Researcher: The target is dTDP-4-amino-4,6-dideoxy-D-galactose acyltransferase from Enterobacteriaceae, possibly just one domain: MNNVSDSGAVVAQETDIPALRQLASAAFAQSRFRAPWYAPDASGRFYAQWIENAVRGTFDHQCLILRAASGDIRGYVSLRELNATDARIGLLAGRGAGAELMQTALNWAYARGKTTLRWRPRWATPPRLNDTYKVVRM

The starting antibody Fv, numbered sequentially along each chain, is: VH: EVQLVESGGGLVQPGGSLRLSCAASGFTIELAIIHWVRQAPGKGLEWVAATDVLFGEETYADSVKGRFTISADTSKNTAYLQMNSLRAEDTAVYYCARIDHLGNGYLDYWGQGTLVTVSS VL: DIQMTQSPSSLSASVGDRVTITCRASQSIRYFLAWYQQKPGKAPKLLIYSASNLQSGVPSRFSGSRSGTDFTLTISSLQPEDFATYYCQQNYVGSTFGQGTKVEIK

Folding the sequences together gives this model.
Amino acid sequence: MNNVSDSGAVVAQETDIPALRQLASAAFAQSRFRAPWYAPDASGRFYAQWIENAVRGTFDHQCLILRAASGDIRGYVSLRELNATDARIGLLAGRGAGAELMQTALNWAYARGKTTLRWRPRWATPPRLNDTYKVVRM
Amino acid sequence: EVQLVESGGGLVQPGGSLRLSCAASGFTIELAIIHWVRQAPGKGLEWVAATDVLFGEETYADSVKGRFTISADTSKNTAYLQMNSLRAEDTAVYYCARIDHLGNGYLDYWGQGTLVTVSS
Amino acid sequence: DIQMTQSPSSLSASVGDRVTITCRASQSIRYFLAWYQQKPGKAPKLLIYSASNLQSGVPSRFSGSRSGTDFTLTISSLQPEDFATYYCQQNYVGSTFGQGTKVEIK
Repeated sequence: MNNVSDSGAVVAQETDIPALRQLASAAFAQSRFRAPWYAPDASGRFYAQWIENAVRGTFDHQCLILRAASGDIRGYVSLRELNATDARIGLLAGRGAGAELMQTALNWAYARGKTTLRWRPRWATPPRLNDTYKVVRM
Repeated sequence: EVQLVESGGGLVQPGGSLRLSCAASGFTIELAIIHWVRQAPGKGLEWVAATDVLFGEETYADSVKGRFTISADTSKNTAYLQMNSLRAEDTAVYYCARIDHLGNGYLDYWGQGTLVTVSS
Repeated sequence: DIQMTQSPSSLSASVGDRVTITCRASQSIRYFLAWYQQKPGKAPKLLIYSASNLQSGVPSRFSGSRSGTDFTLTISSLQPEDFATYYCQQNYVGSTFGQGTKVEIK
């Protein structure tokens, strides 16, 4: 697939951060955040901070979002370049939006000259997304 | 209190092997990226390798690819650097340091370092 | 591979002086740059992250700035505890340290 812009995704803006933080904190139920090392809300804070950093480009390089007609965010994906050939998906979530978000990520990586996109969904997958590690050759 | 403690350094002949350990406390390595950074005597810092356990990603400097392997054992909260085919230029103090996925994205805590000397 | 060229390699300064250290990236690294301080026999300590943000516990006399691919660490009024070696690091793609700047007492 060589078409860079077919997904309809847009770059998240700083005004999207409160909504994205809320969505990310609610979406990923991980038991890795256990006492005594972490407070009970650590999972939510972890993912909220991750997606905020992605919007600001301070850890993941960029966050892209899909909007519903209402303007509400219906899906998001964060991305970073790893090296000259590889990019990776950080967080990817969106009910019923998995294929669109994956295509968004592939287009993003292709535009940056990458031949490989890495994704580890098992720990962060919404119920409708693949729970297997994927390496996508492009 | 966040702490990182390196161990396993020592004197080894060229071609030999050593395994360094980086024992972490005060945080889980499952939510961190553990880096190895070395410093040859009187020289600057050189990044060596990193393991991001959350993403299953291991990366290496070109100077050590194929000879060094970074790994983690989450049950022991410890990262390792297996160093094979050691050369004189690998002589350095080896630091482990972390990037906290909940933090600012930079190496905010470092261990004390462990000395590796590769000499006949 | 992204190279970081740090200058000067060393400098001598007096307590109270304003000190400026620079790093230049070989390509855009956006704001993915940190500054570290290292004293003899000690591990490095993070001072500045994301080019200009002061790490918790670091005195406000330290500051960082960016102009394109040029990054600057400034110490506004050098103190006795600031005599050390300073390193920049990019972590945009891979990780690369500058070669360091030793700040010595005059």

Modeller: All structures and binding outcomes here are computer predictions, not measurements.

Researcher: What happens to binding with VL Y92D?

Modeller: It is predicted to get much weaker. VL Y92, in CDR-L3, packs against target H61 while its backbone hydrogen-bonds to target H61 and R80. With aspartate, no reliable pose emerges. Losing the ring and placing a negative charge near target E81 may both hurt.

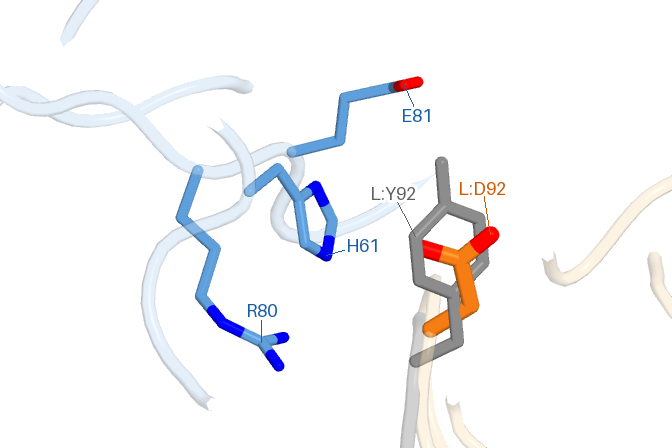
VL Y92D beside target H61, R80 and E81, with the old side chain gray, the new one orange and target residues blue. Throughout, dashed lines are the polar contacts of just the one model drawn; the discussion ignores those that don't recur across predictions.

Researcher: What is the expected outcome of VL F32M with VL Y92H?

Modeller: Likely comparable to the parent sequence, which stays. In CDR-L1, VL F32 lies against target G57, T58, F59 and H61, whereas methionine reaches only F59. VL H92 preserves the tyrosine's contacts, and a new salt bridge between VH E30 and target R32 may offset the lost packing.

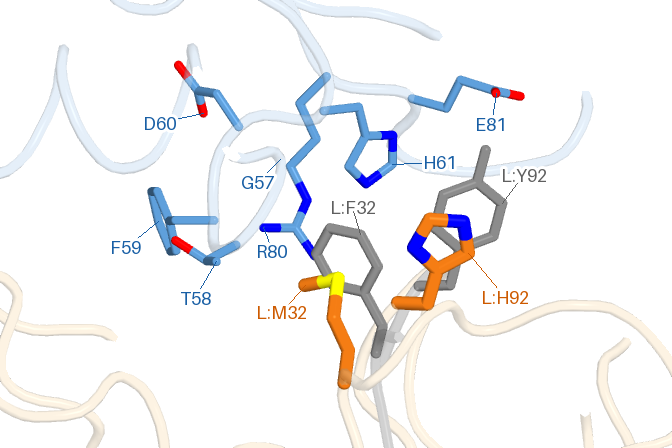
VL F32M and Y92H with target G57 to H61, R80 and E81.

Researcher: Would VH H101P disrupt binding?

Modeller: No, it is predicted to enhance binding, and this variant becomes the parent sequence. In CDR-H3, histidine packs against target F46 and F59. Proline keeps F59 and adds a backbone hydrogen bond to target N53. VH L54 also gains a backbone bond to target R122, although VH E57 loses its salt bridge with target R88. Proline may hold the loop in a shape that fits.

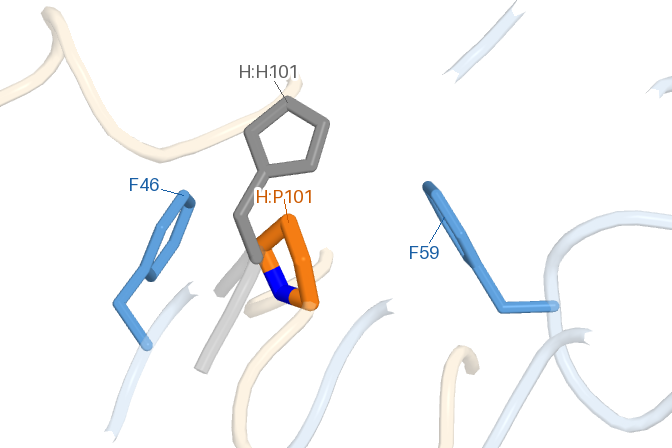
VH H101P beside target F46 and F59.

Researcher: Does the variant with VL Y92F and V93A bind more or less avidly?

Modeller: More avidly, by prediction, so both substitutions carry forward. VL F92 retains the tyrosine's contacts and adds packing against target E81. VL V93 rests on target E81 and N83, which alanine only grazes. The smaller neighbour may let the ring settle, but neither substitution can be credited alone.

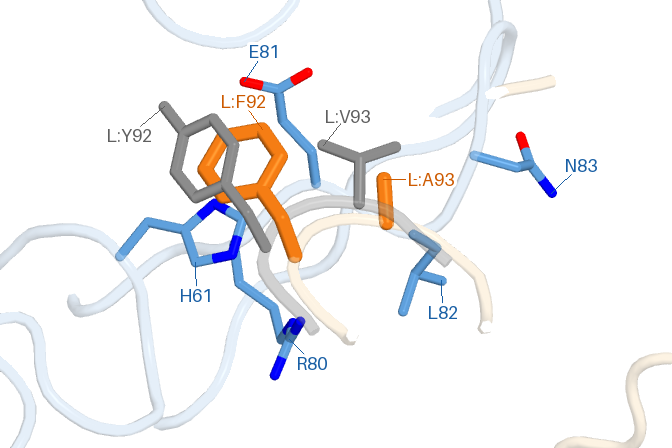
VL Y92F and V93A with target H61 and R80 to N83.

Researcher: Is VH L54F with VH L102F an upgrade?

Modeller: No, it is a large predicted downgrade. VH L54, in CDR-H2, sits against target F46, W50 and R122, and phenylalanine adds target Y47. At VH 102, phenylalanine keeps target F46 but loses Q49. These contacts hardly explain the drop, though bulkier rings around target F46 may cause crowding.

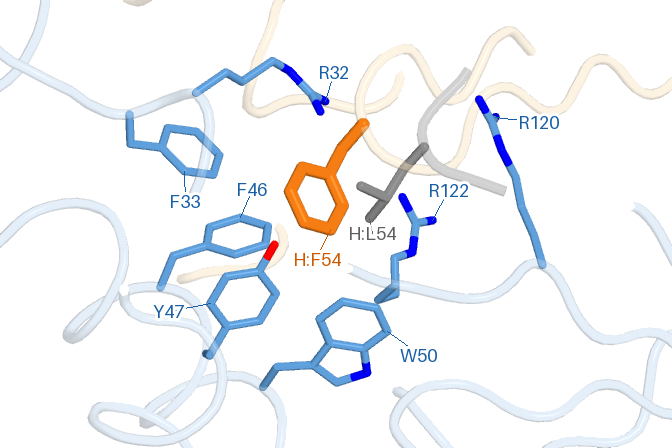
VH L54F among target F46, Y47, W50 and R122.

Researcher: What happens if we combine VH L31Y, VH G105S and VL F32M?

Modeller: Modelled binding gets weaker. In CDR-H1, VH L31 packs against target R32, F33, Y38 and F46; tyrosine loses Y38 but hydrogen-bonds to the R32 backbone. VH S105 packs against target F59, which glycine only brushes. VL M32 keeps target H61 but gives up T58 and F59. The lost packing may outweigh the gains, which include salt bridges elsewhere.

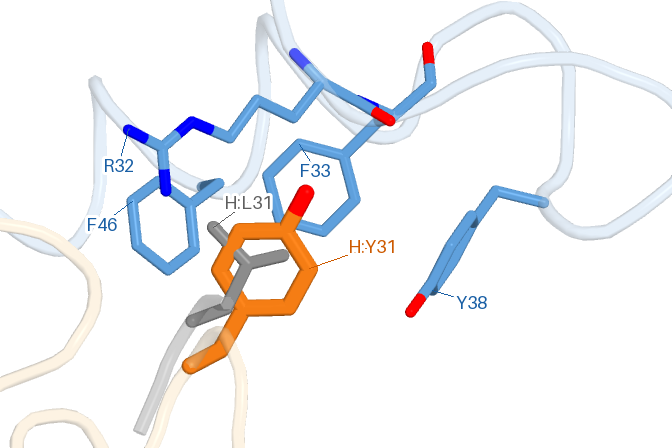
VH L31Y beside target R32, F33, Y38 and F46.

Researcher: What should we expect from VH E57Y with VH I99L?

Modeller: Binding is likely comparable, and the parent sequence stays. Tyrosine keeps the glutamate's packing against target R118 and adds L82. VH L99 meets target F59 more fully than isoleucine does, while VH F55 loses target R122. Extra hydrophobic contact brings no clear net gain here.

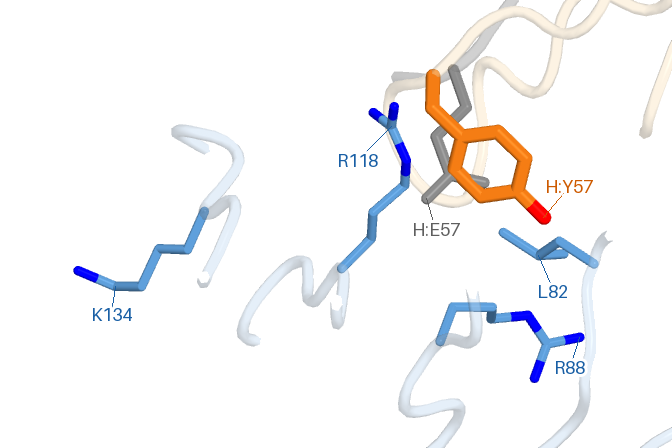
VH E57Y with target L82, R88, R118 and K134.

Researcher: Would VL F92H disrupt binding?

Modeller: Yes, severely, according to the prediction. Histidine keeps the backbone bonds and the packing against target H61, but loses E81. VH L54 and F55 also stop packing against target R122, and VL F32 against target T58. Histidine is tolerated in the earlier variant with VL F32M, so its cost seems to depend on the surrounding sequence and on which residue it replaces.

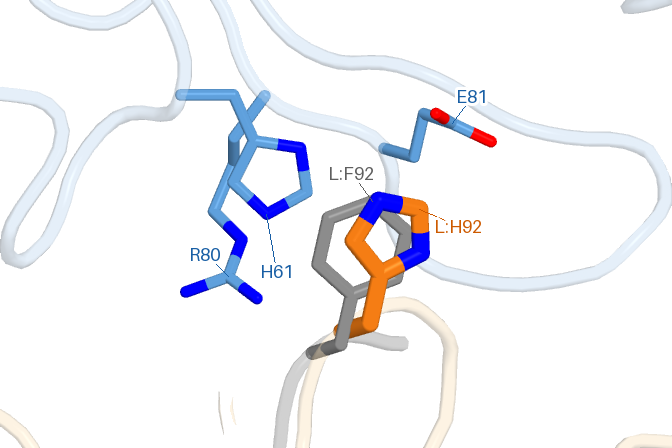
VL F92H beside target H61, R80 and E81.

Researcher: Does the variant with VH L31F, VL R30L and VL F92H bind more or less avidly?

Modeller: Far less avidly in the model, with no dependable pose. It enlarges VH L31 in the target's F33, Y38 and F46 patch, and removes the arginine that hydrogen-bonds to the target H61 backbone. VL F92H is already costly alone, so the other substitutions cannot be judged.

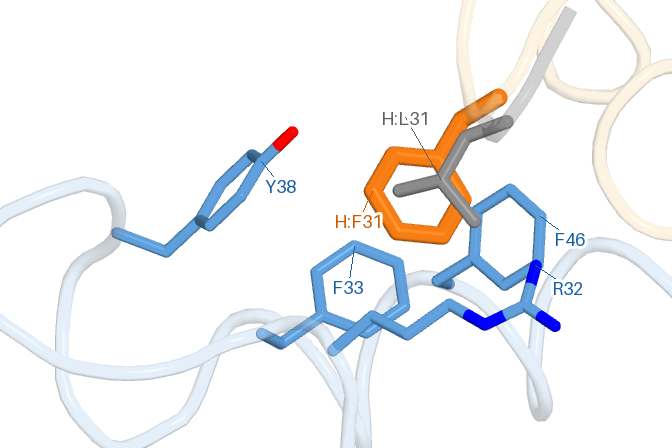
VH L31F with target R32, F33, Y38 and F46.

Researcher: Is the combination of VH I33F, VH F55P and VL F32H an upgrade?

Modeller: No, it is a steep predicted downgrade, and the complex cannot be placed with confidence. In the parent sequence, VH I33 and VL F32 both pack against target F59, while VH F55 covers target W50, R88, G90 and R122. Proline probably cannot span that surface and may distort CDR-H2, though any of these substitutions could be responsible.

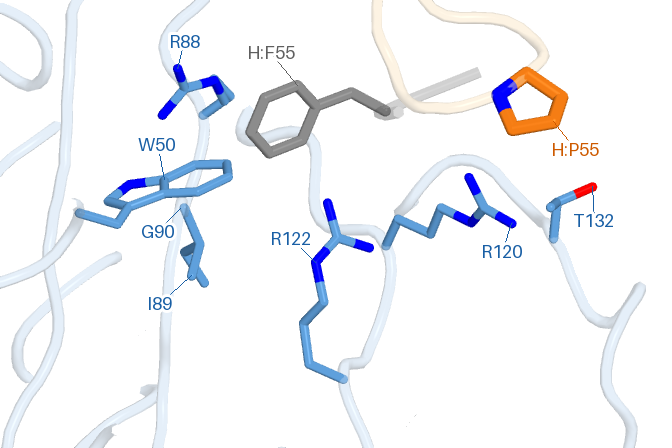
VH F55P, laid onto the parent sequence's pose, near target W50, R88, G90 and R122.

Researcher: What happens with VH L102P and VL F32Y?

Modeller: Predicted binding gets weaker. VH P102 retains the leucine's contacts with target F46 and Q49 and adds a backbone bond to N53. VL Y32 hydrogen-bonds to the target G57 backbone and keeps H61, but leaves T58 and F59. The new bonds may not repay that packing, or consecutive prolines may strain CDR-H3.

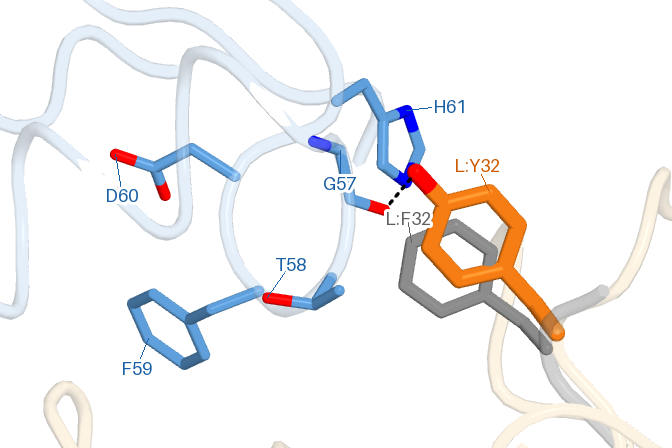
VL F32Y beside target G57 to H61.

Researcher: What is the expected outcome of VH T28S with VH L54I?

Modeller: Likely improved, making this the new parent sequence. Serine only skims target Y38, where threonine packs. Isoleucine trades the leucine's packing against target F46, W50 and R122, and its backbone bond to R122, for glancing contact with R32, W50 and R122. The contacts thin out, so they do not explain the gain.

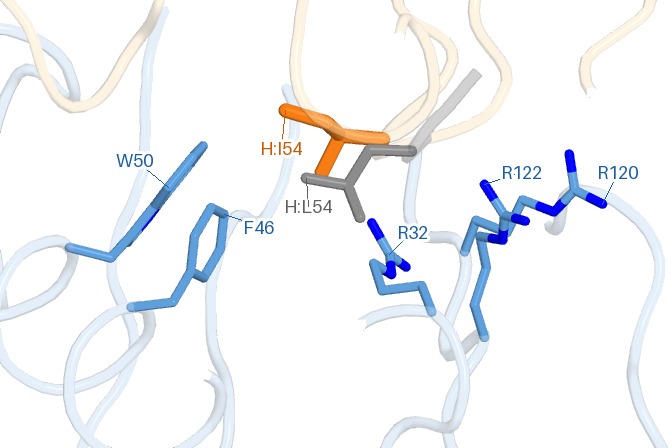
VH L54I among target R32, F46, W50, R120 and R122.

Researcher: Would VH D52E, F55M and G105A together disrupt binding?

Modeller: No, they are predicted to enhance it, and all carry forward. VH D52 scarcely reaches target R88, while the longer glutamate forms a salt bridge with it, despite lying near the like-charged target D60. VH M55 covers target W50, R88 and G90 as phenylalanine does, and VH A105 adds a methyl group against target F59. Salt bridges also form from VH E30 to target R32 and from VH E57 to target R118. Better charge pairing and packing plausibly both contribute.

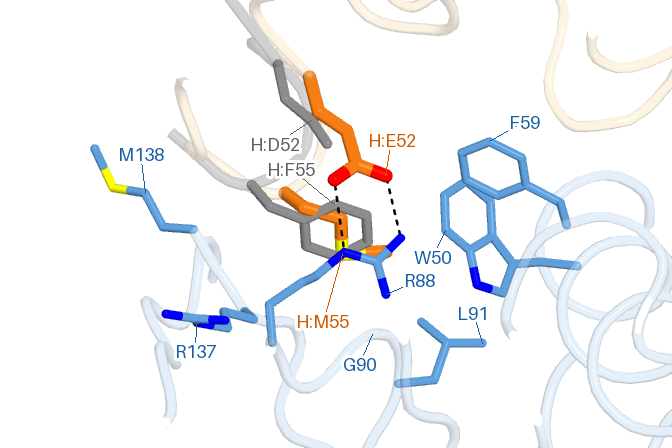
VH F55M and D52E with target W50, F59, R88 and G90.

Researcher: Does the variant with VH E57K, VL F32T and VL F92E bind more or less avidly?

Modeller: Much less avidly, by prediction, and no credible pose remains. Lysine puts a positive charge where VH E57 pairs with target R118. The VL substitutions remove the rings that pack against target H61, and one brings an acid near target E81. Repulsion and lost packing are both plausible causes.

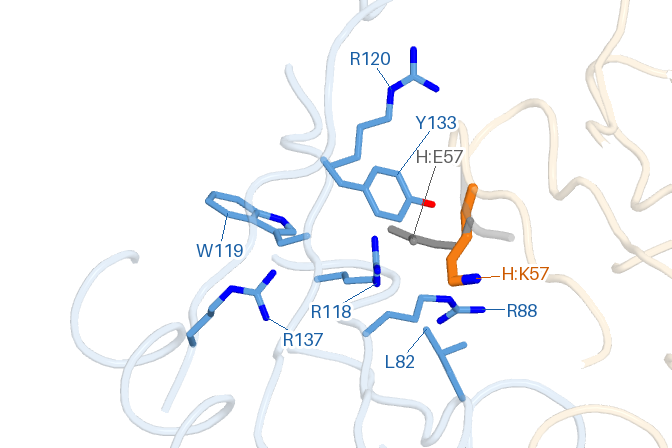
VH E57K near target L82, R88, R118 and R120.

Researcher: Is VH E52D with VL F92Y an upgrade?

Modeller: No, it is a predicted downgrade. VL Y92 keeps its packing and gains hydrogen bonds to target R80 and E81, but VH D52 loses the salt bridge to target R88. VH E57 switches from target R118 to R88, and VH E30 loses its bridge to target R32. The disturbed charge pairing may outweigh the new bonds.

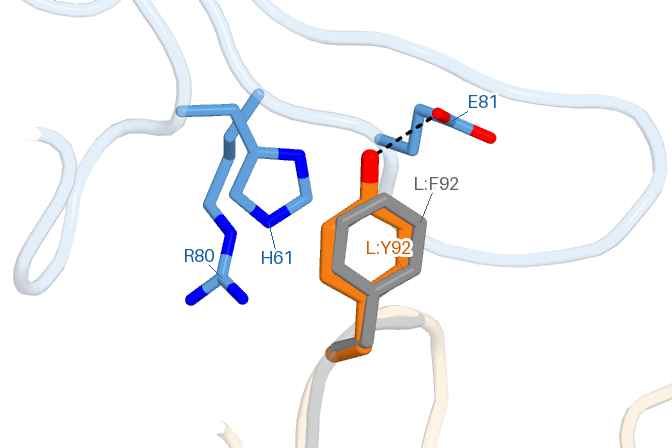
VL F92Y beside target H61, R80 and E81.

Researcher: What happens with VH E52D, VH N104H and VL A93V?

Modeller: Binding is expected to weaken. VH 104 makes no lasting target contact with either side chain, and VL V93 adds target N83 to the alanine's contact with E81. VH D52 again falls short of target R88, with the same rearrangement of salt bridges. That recurrence suggests the glutamate's length matters, although E52D never appears alone.

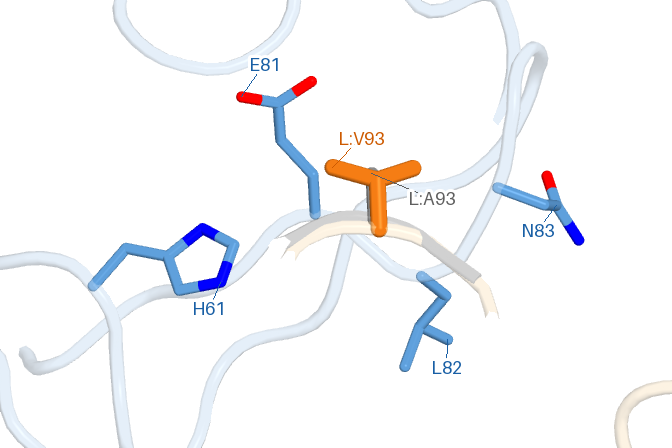
VL A93V with target H61, E81, L82 and N83.

Researcher: What should we expect from VH G56E, VL R30L and VL F32M?

Modeller: Binding is likely greatly impaired. VH E56 replaces the glycine's backbone bond to target R120 with salt bridges to R120 and R122. However, VL L30 loses the arginine's hold on target H61, VL M32 keeps only target F59, and VH L31 and I54 leave target F46. The new charge pairs apparently cannot make up for those losses.

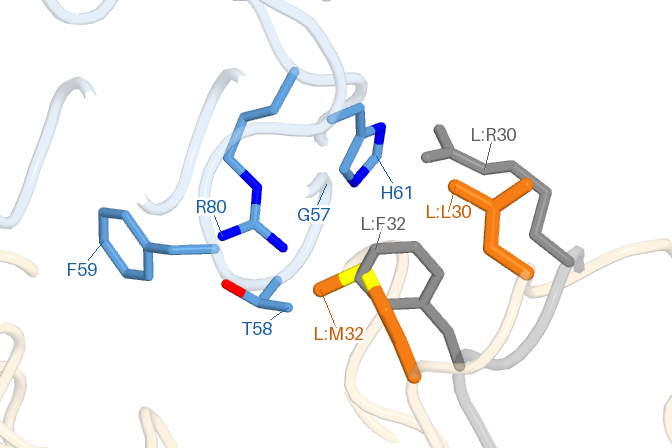
VL F32M and R30L with target G57, T58, F59, H61 and R80.

Researcher: Which design comes out best overall?

Modeller: The one carrying VH T28S, D52E, L54I, F55M, H101P and G105A, with VL Y92F and V93A. It has a confidently modelled interface and is predicted to bind far better than the start: VH: EVQLVESGGGLVQPGGSLRLSCAASGFSIELAIIHWVRQAPGKGLEWVAATEVIMGEETYADSVKGRFTISADTSKNTAYLQMNSLRAEDTAVYYCARIDPLGNAYLDYWGQGTLVTVSS VL: DIQMTQSPSSLSASVGDRVTITCRASQSIRYFLAWYQQKPGKAPKLLIYSASNLQSGVPSRFSGSRSGTDFTLTISSLQPEDFATYYCQQNFAGSTFGQGTKVEIK

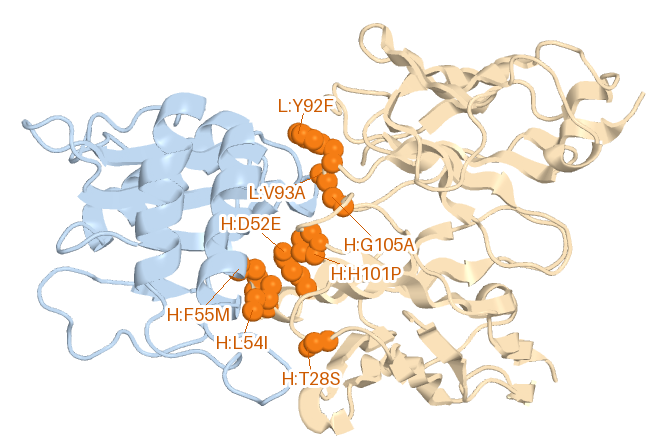
The final complex, with the target pale blue, the binder pale orange and side chains that differ from the start as orange spheres.

Researcher: What does this target want from a binder?

Modeller: The predictions favor moderately sized nonpolar side chains against its aromatic surface: VH L31, I54, M55 and L102 around target F46 and W50, and VH I33, P101 and A105 against target F59. Proline at VH 101, with its backbone bond to target N53, is the one gain traced to a single substitution.

They also favor glutamates that reach the target's arginines, with VH E52 pairing with R88, VH E30 with R32 and VH E57 with R118, though the last appears replaceable. Around target H61, they favor phenylalanine at VL 32 and 92, arginine at VL 30 and a small neighbour at VL 93.

They argue against an acid at VL 92, or histidine in place of its phenylalanine. Less certainly, because these substitutions come in combinations, they disfavor extra rings around target F46, aspartate at VH 52, lysine at VH 57, and new polar contacts bought at the cost of packing against target F59 and H61.